The target is adenylate kinase from an archaeon, and the sequence shown may be a single domain of it.

Target sequence: MGPSCVLAVSGTPGTGKTHLCAELALHGWSVLSLADLARQHGCIGAMDEKDDAAPIDVHRLADAWSPPVEGRWLVDGHLAHLLDADGIVLLRCAPAQLEQRLLERGYAKGKVQANVEWEMLAGHWSELMEFEIERPLLELDAGSMTIAELVERISAWVEAGLSGPSTAEQAAAAIDWLAESSN

Starting binder, a 66-residue minibinder: FANIIFNLPRVVKKFKDSKTLEDIAEKITSLLFKNGLFSPFKDYKEFYDYVLEELKTNPELKAILK

This is the structural model for those sequences.
Amino acid sequence: MGPSCVLAVSGTPGTGKTHLCAELALHGWSVLSLADLARQHGCIGAMDEKDDAAPIDVHRLADAWSPPVEGRWLVDGHLAHLLDADGIVLLRCAPAQLEQRLLERGYAKGKVQANVEWEMLAGHWSELMEFEIERPLLELDAGSMTIAELVERISAWVEAGLSGPSTAEQAAAAIDWLAESSN
Amino acid sequence: FANIIFNLPRVVKKFKDSKTLEDIAEKITSLLFKNGLFSPFKDYKEFYDYVLEELKTNPELKAILK
């Protein structure tokens, strides 16, 4: 029996959050949908036809939601990094691969471009900094790793007590898709 | 401001081959504003003016531009 833990699994749409959460559920994790949490707390607005989704008032949800204190839980959602969890798993995916995945899902070209551009700009890192979020964070390049590798990295990180550099220190070494192709 | 400090050096590199600082500022502002990455500025003009002044005065950005 491992330690109790709540992880926010976040990243741009198309990085594989839901697939990873489904796989982790086979390893003793329970999954909470960000959309379901928002609905339960009355934090969902009217449908946004531009995004083909109802917006979530994530700041109000973050204020209202109390994370579980026992068990192993995942919060699955592209805004989950803004919630009060024990740690953040931030999934990244190279823009070209993300574009391919989103086109295959049937996203409109404008929505594909918006998400790819957001990922290229490391938009989730910008949000972490804007809101001064300092929680244990594991950044993973989901486009270059198998699901088994992702599960192994997360499991090892949890067993190590979510140890690692501060969020601010990690930002300096964050995956930067704008870098000169040198990795 | 930490989000802006994170974004500017990275995005400046993308446009370093542009002809003028004003052209660079416009491209940066357009890109970041389109993505909502302009907090805490109130509008496009305020953000553009800030970016342009940073390009003119910030040693880190000037080093990127040479």
């Amino acid at each position: 029996m491992g330690p109790s833990c709540v992880l926010a699994v976040s990243g741009t749409p198309g990085t594989g959050k839901t697939h990873l959460c489904a796989e982790l559920a086979l390893h003793g994790w329970s999954v909470l949908s960000l959309a379901d949490l928002a609905r339960q707390h009355g934090c969902i607005g009217a449908m946004d036809e531009k995004d083909d989704a109802a917006p979530i008032d994530v700041h109000r949800l973050a204020d209202a939601w109390s994370p579980p204190v026992e068990g192993r839980w995942l919060v699955d959602g592209h805004l989950a990094h803004l919630l009060d969890a024990d740690g953040i798993v931030l999934l990244r995916c190279a823009p070209a691969q993300l574009e391919q995945r989103l086109l295959e899902r049937g996203y409109a070209k404008g929505k594909v471009q918006a998400n790819v551009e957001w990922e290229m700009l490391a938009g989730h890192w910008s949000e972490l900094m804007e809101f001064e979020i300092e929680r244990p964070l594991l950044e993973l390049d989901a486009g270059s790793m198998t699901i088994a590798e992702l599960v192994e990295r997360i499991s090892a990180w949890v067993e190590a007590g979510l140890s690692g550099p501060s969020t601010a220190e990690q930002a300096a070494a964050a995956i930067d898709w704008l870098a000169e192709s040198s990795n | 401001f930490a989000n802006i400090i994170f974004n500017l050096p990275r995005v400046v590199k993308k446009f370093k081959d542009s002809k003028t600082l004003e052209d660079i500022a416009e491209k940066i502002t357009s890109l970041l504003f389109k993505n909502g990455l302009f907090s805490p500025f109130k509008d496009y003009k305020e953000f553009y003016d800030y970016v342009l002044e940073e390009l003119k005065t910030n040693p880190e950005l000037k080093a990127i531009l040479k």

The structures and the outcomes here are all computed, not measured: a model generates each interface, and a scoring of that interface predicts the effect on binding.

## Step 1: L31Q, L32A and K34R

This step makes three swaps in the binder's second helix: L31Q, L32A and K34R. The result is a much poorer predicted binder than the starting design, so none of them is kept. In the starting design, binder Leu31 packs against Glu117 and Leu121 of the target, its neighbor Leu32 also rests on Leu121, and binder Lys34 forms a salt bridge with Glu117. With all three changed, the model no longer settles on a confident placement, so the new contacts can't be read. A likely reason is lost greasy surface against target Leu121, since glutamine is polar and alanine is small. Arginine keeps lysine's positive charge, but the step can't say how much each swap contributes.

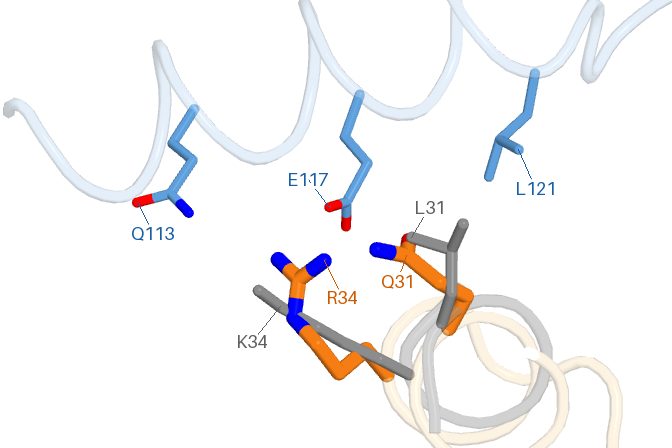
Binder swaps L31Q and K34R near target residues Gln113, Glu117 and Leu121, with the old side chains in gray, the new ones in orange and the target in blue. Here and below, any dashes link polar atoms that lie close in one sampled model; the text goes by what most predictions agree on, which may be fewer bonds.

## Step 2: N7L

The single swap here is N7L, in the middle of the binder's first helix. Predicted affinity falls steeply, and the starting design remains the working design. Asn7 makes a hydrogen bond to target Ser126. Leucine has no polar group in its side chain and can't replace that bond, which may be part of the cost. The model gives no trustworthy placement for the variant, so what Leu7 would touch instead stays unknown.

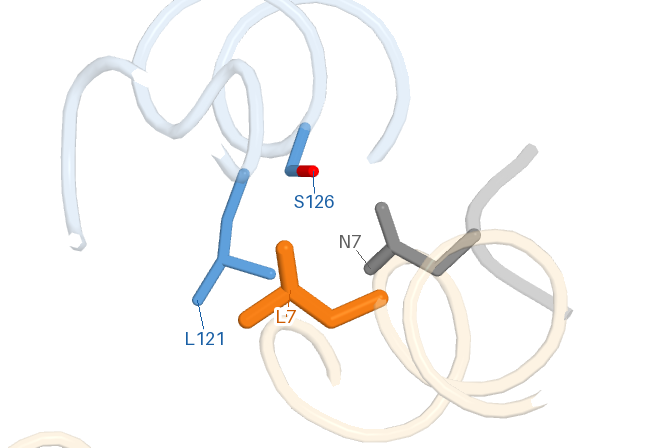
The N7L swap in the binder, beside target residues Leu121 and Ser126.

## Step 3: N3G, N7L and Y44V

N7L returns, now joined by N3G, one turn earlier in the first helix, and Y44V in the third helix. Together the three are predicted to boost binding, and all of them go into the working design. Asn3 had packed on target Ser126 and Glu130; Gly3 instead makes a hydrogen bond to Glu130 through its own backbone. Leu7 now packs on Ser126 where Asn7 had bonded to it. Residue 44 has no steady contact with the target before or after.

There are changes nearby too. Binder Phe6 gains packing on target Ala171, and the Arg10 side chain now bonds to the backbone of Ala171 and Ala174 rather than that of Leu121. One inference is that tiny glycine leaves room for the helix to settle closer. Since N7L fared badly alone, its value seems to depend on one or both of its partners, but the step doesn't show which.

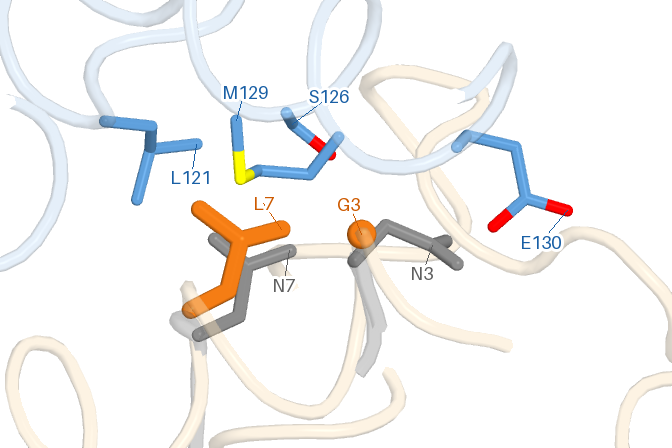
The N3G and N7L swaps in the binder, near target residues Leu121, Ser126, Met129 and Glu130.

## Step 4: G3L and S39V

Two swaps are made to the new working design: G3L in the first helix and S39V in the loop after the second. The pair makes a much poorer predicted binder, and Gly3 and Ser39 stay. Gly3 loses its backbone hydrogen bond to target Glu130, and Leu3 packs on Ser126 instead, while binder Leu7 loses its own packing on that serine. At position 39, valine still packs on Glu130 but can't make serine's hydrogen bond to it. The bulk of leucine at position 3 probably crowds this spot, though the two swaps aren't separated.

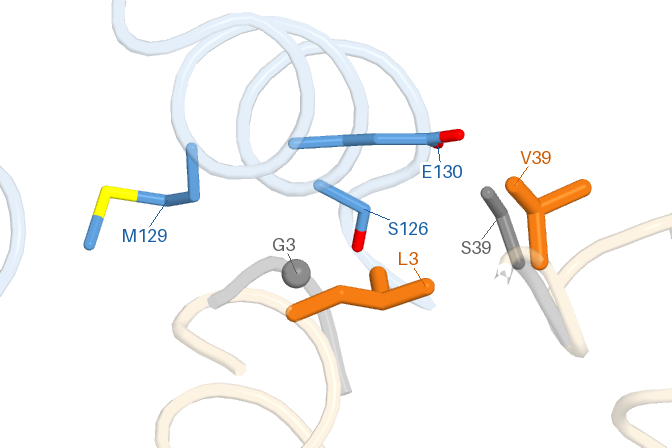
The G3L and S39V swaps in the binder, near target residues Ser126, Met129 and Glu130.

## Step 5: K13L and K16L

Both swaps replace a lysine with leucine: K13L near the end of the first helix and K16L in the loop that follows. Binding is predicted to diminish greatly, and both lysines are retained. In the working design, binder Lys13 forms a salt bridge with target Asp176, and Lys16 forms one with Glu180. Leucine carries no charge, so neither bridge can survive, which probably accounts for much of the loss. The model finds no dependable pose for the double variant, and the two losses can't be weighed separately.

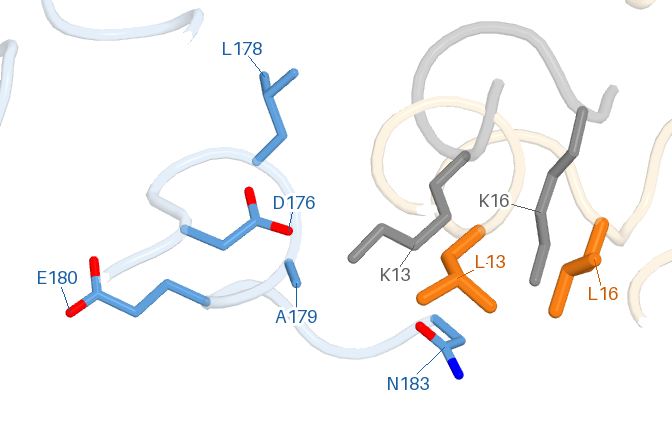
The K13L and K16L swaps in the binder, near target residues Asp176, Leu178, Ala179, Glu180 and Asn183.

## Step 6: N35Y and S39N

Here N35Y, in the second helix, is paired with S39N in the loop beyond it. Predicted affinity is far lower than for the working design, which is left unchanged. Tyr35 keeps the hydrogen bond to target Glu117 and the packing on Leu121, and adds packing on Trp118. Asn39, however, has no steady contact, whereas Ser39 both bonds to and packs on Glu130.

The disturbance spreads: binder Leu37 leaves target Leu121 for Glu127 and Phe131, and Arg10 loses some of its contacts with Ala174 and Ile175. Perhaps the large tyrosine ring pushes its surroundings out of place, but S39N could share the blame.

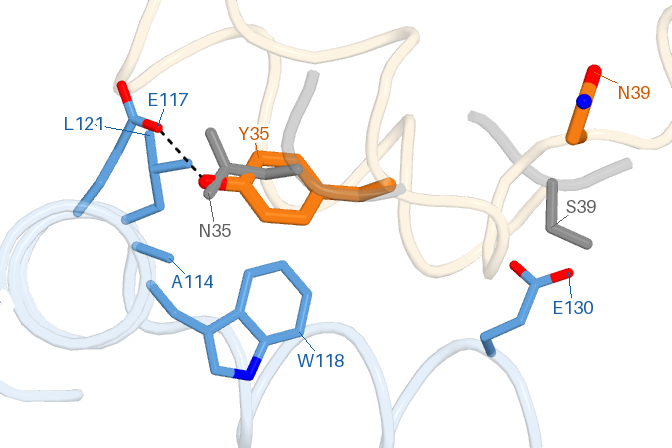
The N35Y and S39N swaps in the binder, near target residues Ala114, Glu117, Trp118, Leu121 and Glu130.

## Step 7: R10F, K34R and L37M

The swaps are R10F in the first helix, K34R in the second and L37M in the loop just after it. As a set they give a much poorer predicted binder, and none is carried forward. Arg10 is a busy residue: its side chain bonds to the backbone of target Ala171, Ala174 and Ile175, and it forms a salt bridge with Asp176. Phe10 merely packs on Asp176.

The other two positions look almost untouched, with Arg34 still bridged to Glu117 and Met37 still packed on Trp118 and Leu121. The contacts therefore point to R10F, since phenylalanine has neither charge nor hydrogen-bonding groups in its side chain, but this remains an inference from a triple change.

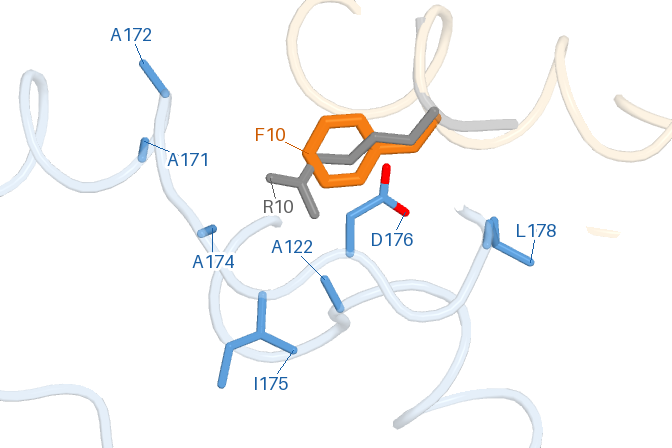
The R10F swap in the binder, near target residues Ala122, Ala171, Ala172, Ala174, Ile175, Asp176 and Leu178.

## Step 8: A2V, F6M and K16R

This step combines A2V and F6M, both in the first helix, with K16R in the following loop. Predicted affinity drops sharply, and the working design stands. Binder Ala2 packs on target Met129 and makes a backbone hydrogen bond to Glu130. Phe6 sits among Ala122, Trp125, Met129 and Ala171, and Lys16 is bridged to Glu180. The variant has no reliable modelled pose. Losing the aromatic ring of Phe6 from this greasy cluster is a plausible cause, but the step doesn't isolate it.

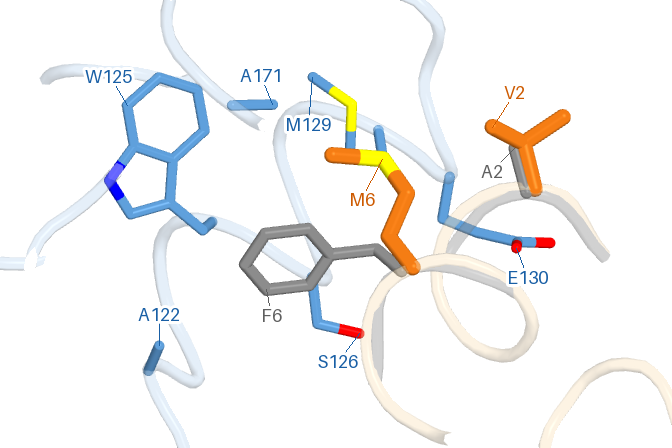
The A2V and F6M swaps in the binder, near target residues Ala122, Trp125, Ser126, Met129, Glu130 and Ala171.

## Step 9: V11T and L31M

V11T changes the first helix and L31M the second. The pair is predicted to diminish binding strongly, so Val11 and Leu31 remain. Val11 only grazes target Leu121 and Leu178, while Leu31 packs firmly on Glu117 and Leu121. Again the model offers no confident arrangement to compare. Threonine is more polar than valine, and methionine is longer and more flexible than leucine; either difference might matter, and the contacts don't settle it.

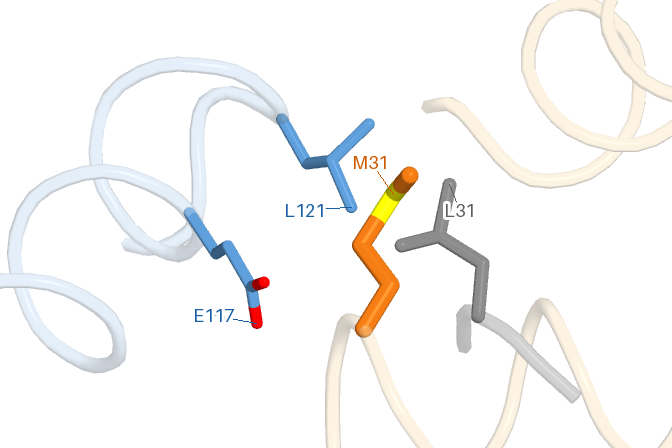
The L31M swap in the binder, beside target residues Glu117 and Leu121.

## Step 10: L31F

Position 31 in the second helix is now changed alone, by L31F. Predicted affinity again falls by a large margin, and Leu31 stays. Phe31 still packs on target Leu121 but gives up Glu117. Elsewhere, binder Ser39 loses its hydrogen bond to Glu130 and Arg10 its packing on Ala174, while Gly3 and Leu7 each gain a contact. The broad aromatic ring seems to fit this site less well than the more compact leucine.

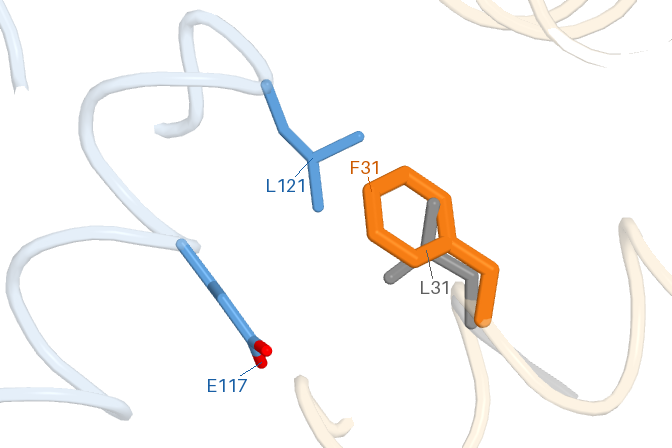
The L31F swap in the binder, beside target residues Glu117 and Leu121.

## Step 11: L7Y, K14L and S39A

Three swaps come together: L7Y and K14L in the first helix, and S39A in the loop after the second. The combination is a far poorer predicted binder, and the working design doesn't change. Leu7 packs on target Ser126, Lys14 only brushes Leu178, and Ser39 bonds to Glu130. No confident pose emerges for the variant. Tyrosine is much bulkier than leucine and may not fit at position 7, but the other two swaps can't be ruled out.

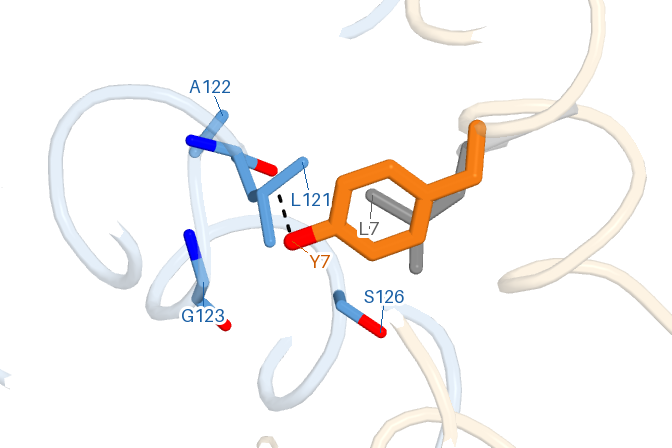
The L7Y swap in the binder, near target residues Leu121, Ala122, Gly123 and Ser126.

## Step 12: K16R and L32Y

K16R, in the loop after the first helix, is tried with L32Y in the second helix. The result is a poorer predicted binder, and both swaps are dropped. Arg16 keeps the positive charge but loses the salt bridge with target Glu180. Tyr32 exchanges packing on Leu121 for a hydrogen bond to Glu130. Binder Arg10, Val11 and Lys13 pick up some packing, yet Arg10 loses its bonds to the backbone of Ala171 and Ala174. Trading a greasy contact for a polar one may not pay here, though the effects of the two swaps are mixed.

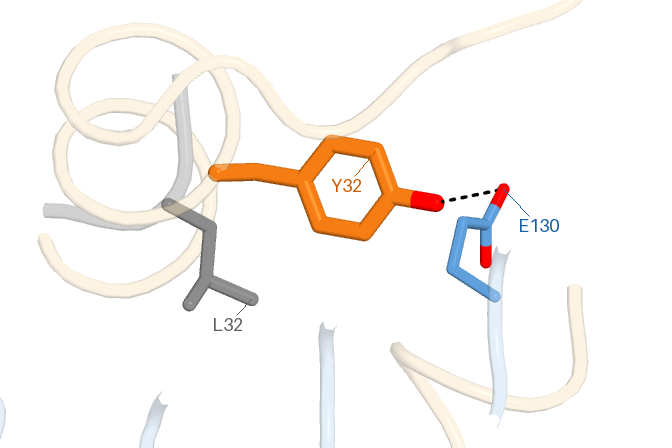
The L32Y swap in the binder, beside target residue Glu130.

## Step 13: K16F

K16F tests the same loop position alone. Predicted affinity is lower, and Lys16 stays. Its salt bridge with target Glu180 disappears, and Phe16 finds no steady contact in exchange. Binder Arg10 also loses packing on Ala174, and Ser39 its bond to Glu130. An uncharged ring can't pair with an acidic residue, which is the simplest explanation for the drop.

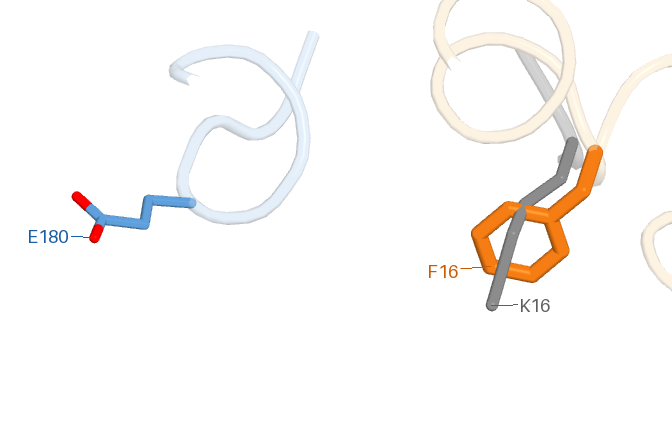
The K16F swap in the binder, beside target residue Glu180.

## Step 14: S39H

The loop position after the second helix is changed alone, by S39H. Predicted binding is about the same, so the swap isn't adopted. His39 still packs on target Glu130 but lacks serine's hydrogen bond, and binder Arg10 loses its salt bridge with Asp176. That the prediction holds steady suggests the Ser39 bond contributes little by itself.

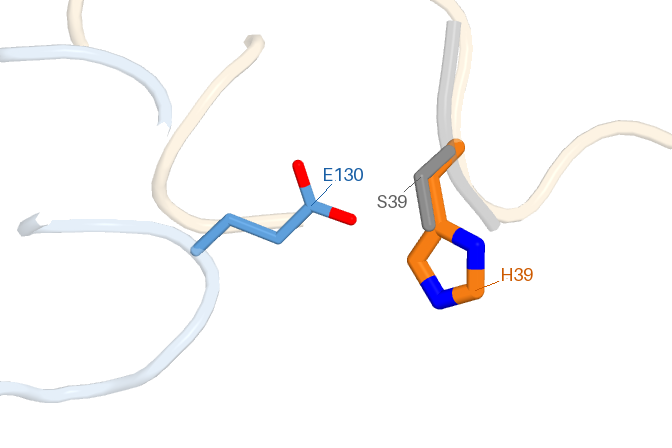
The S39H swap in the binder, beside target residue Glu130.

## Step 15: F1H

F1H changes the first residue of the binder, in the short loop ahead of the first helix. It makes a better predicted binder, and His1 joins the working design. Phe1 had a backbone hydrogen bond to target Glu130, whereas His1 only skims that residue. Gly3 gains a backbone bond to Ser126, and Arg10 loses its salt bridge with Asp176. These gains and losses don't clearly explain the improvement; perhaps a more polar ring is simply better suited to a spot beside an acidic residue.

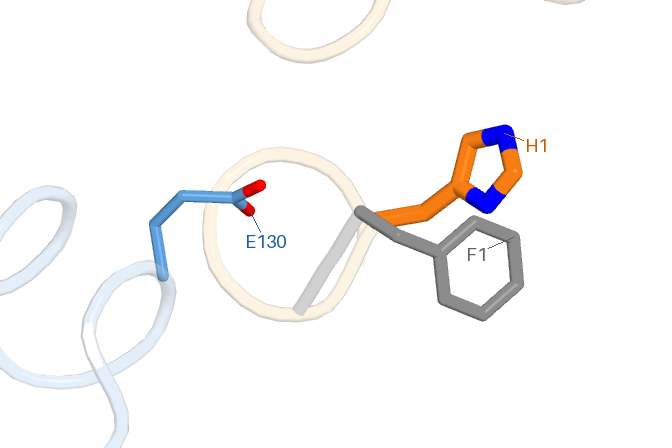
The F1H swap in the binder, beside target residue Glu130.

## Step 16: F38H and S39G

The two swaps, F38H and S39G, are neighbors in the loop after the second helix. Together they are predicted to boost binding, and both enter the working design. Residue 38 has no steady contact with the target in either form. Gly39 gives up serine's hydrogen bond and barely meets Glu130. Meanwhile binder Phe6 adds packing on Ser126 and Ala174, and Leu37 adds packing on Gly123. Small, flexible glycine may let the loop adjust, but the credit can't be divided between the swaps.

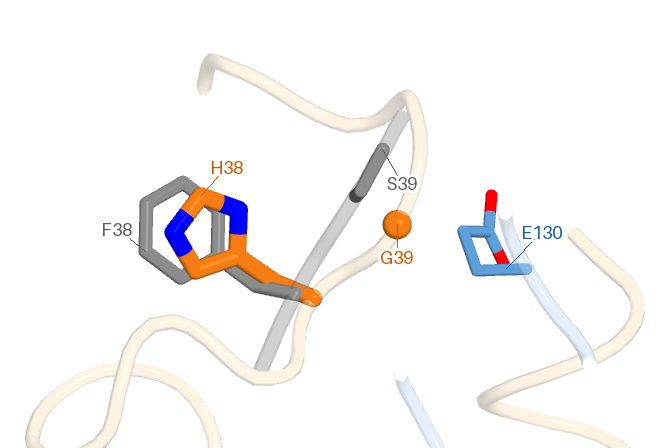
The F38H and S39G swaps in the binder, near target residue Glu130.

## The final design

The overall best is the design from this last step, which carries F1H, N3G, N7L, F38H, S39G and Y44V. It is a much better predicted binder than the starting design, and its modelled interface is confident.

Final binder: HAGIIFLLPRVVKKFKDSKTLEDIAEKITSLLFKNGLHGPFKDVKEFYDYVLEELKTNPELKAILK

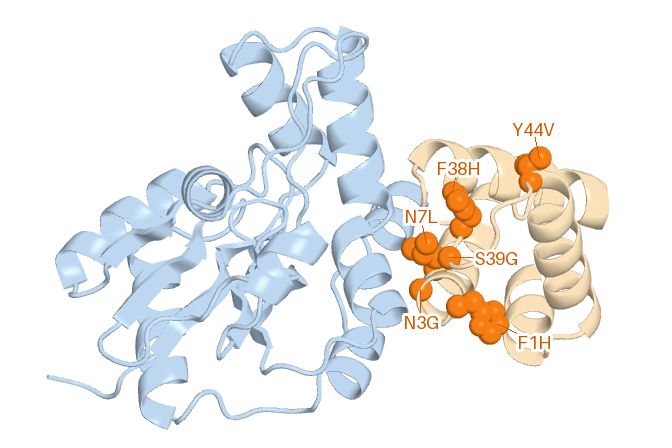
The whole final complex, with the target in pale blue, the binder in pale orange, and the side chains that differ from the start as orange spheres.

## What this target wants from a binder

The predictions favor a greasy core with charged residues around it. In the first helix, binder Phe6 fills a cluster formed by target Ala122, Trp125, Met129 and Ala171, and an aromatic side chain looks suitable there, though its replacement was tried only alongside other swaps. In the second helix and the loop after it, Leu31, Leu32 and Leu37 gather on target Leu121. Leucine is best supported at position 31, where phenylalanine alone did badly and glutamine and methionine failed in combinations.

The target's acidic residues call for positive partners. Lys13 pairs with Asp176 and Lys34 with Glu117, while Arg10 reaches the backbone of Ala171, Ala174 and Ile175. Lys16 is worth keeping, since phenylalanine alone lowered the prediction, even though its bridge to Glu180 is not among the contacts of the final modelled interface. Avoid replacing these residues with greasy ones; the evidence for positions 10 and 13 comes from combined swaps.

Near target Ser126 and Glu130, the predictions favor a small residue at position 3, with backbone hydrogen bonds from Ala2 and Gly3. Leu7 belongs with that arrangement: it did badly in the starting design but well alongside N3G and Y44V. Position 39 is more tolerant, since histidine changed little and glycine did well beside F38H, so a lost hydrogen bond there need not be costly.

The broader lesson is to judge a swap by its surroundings as well as its own contacts. Keep the greasy core and the positive charges, and look for improvements at the edges, where F1H helped and the F38H and S39G pair did too.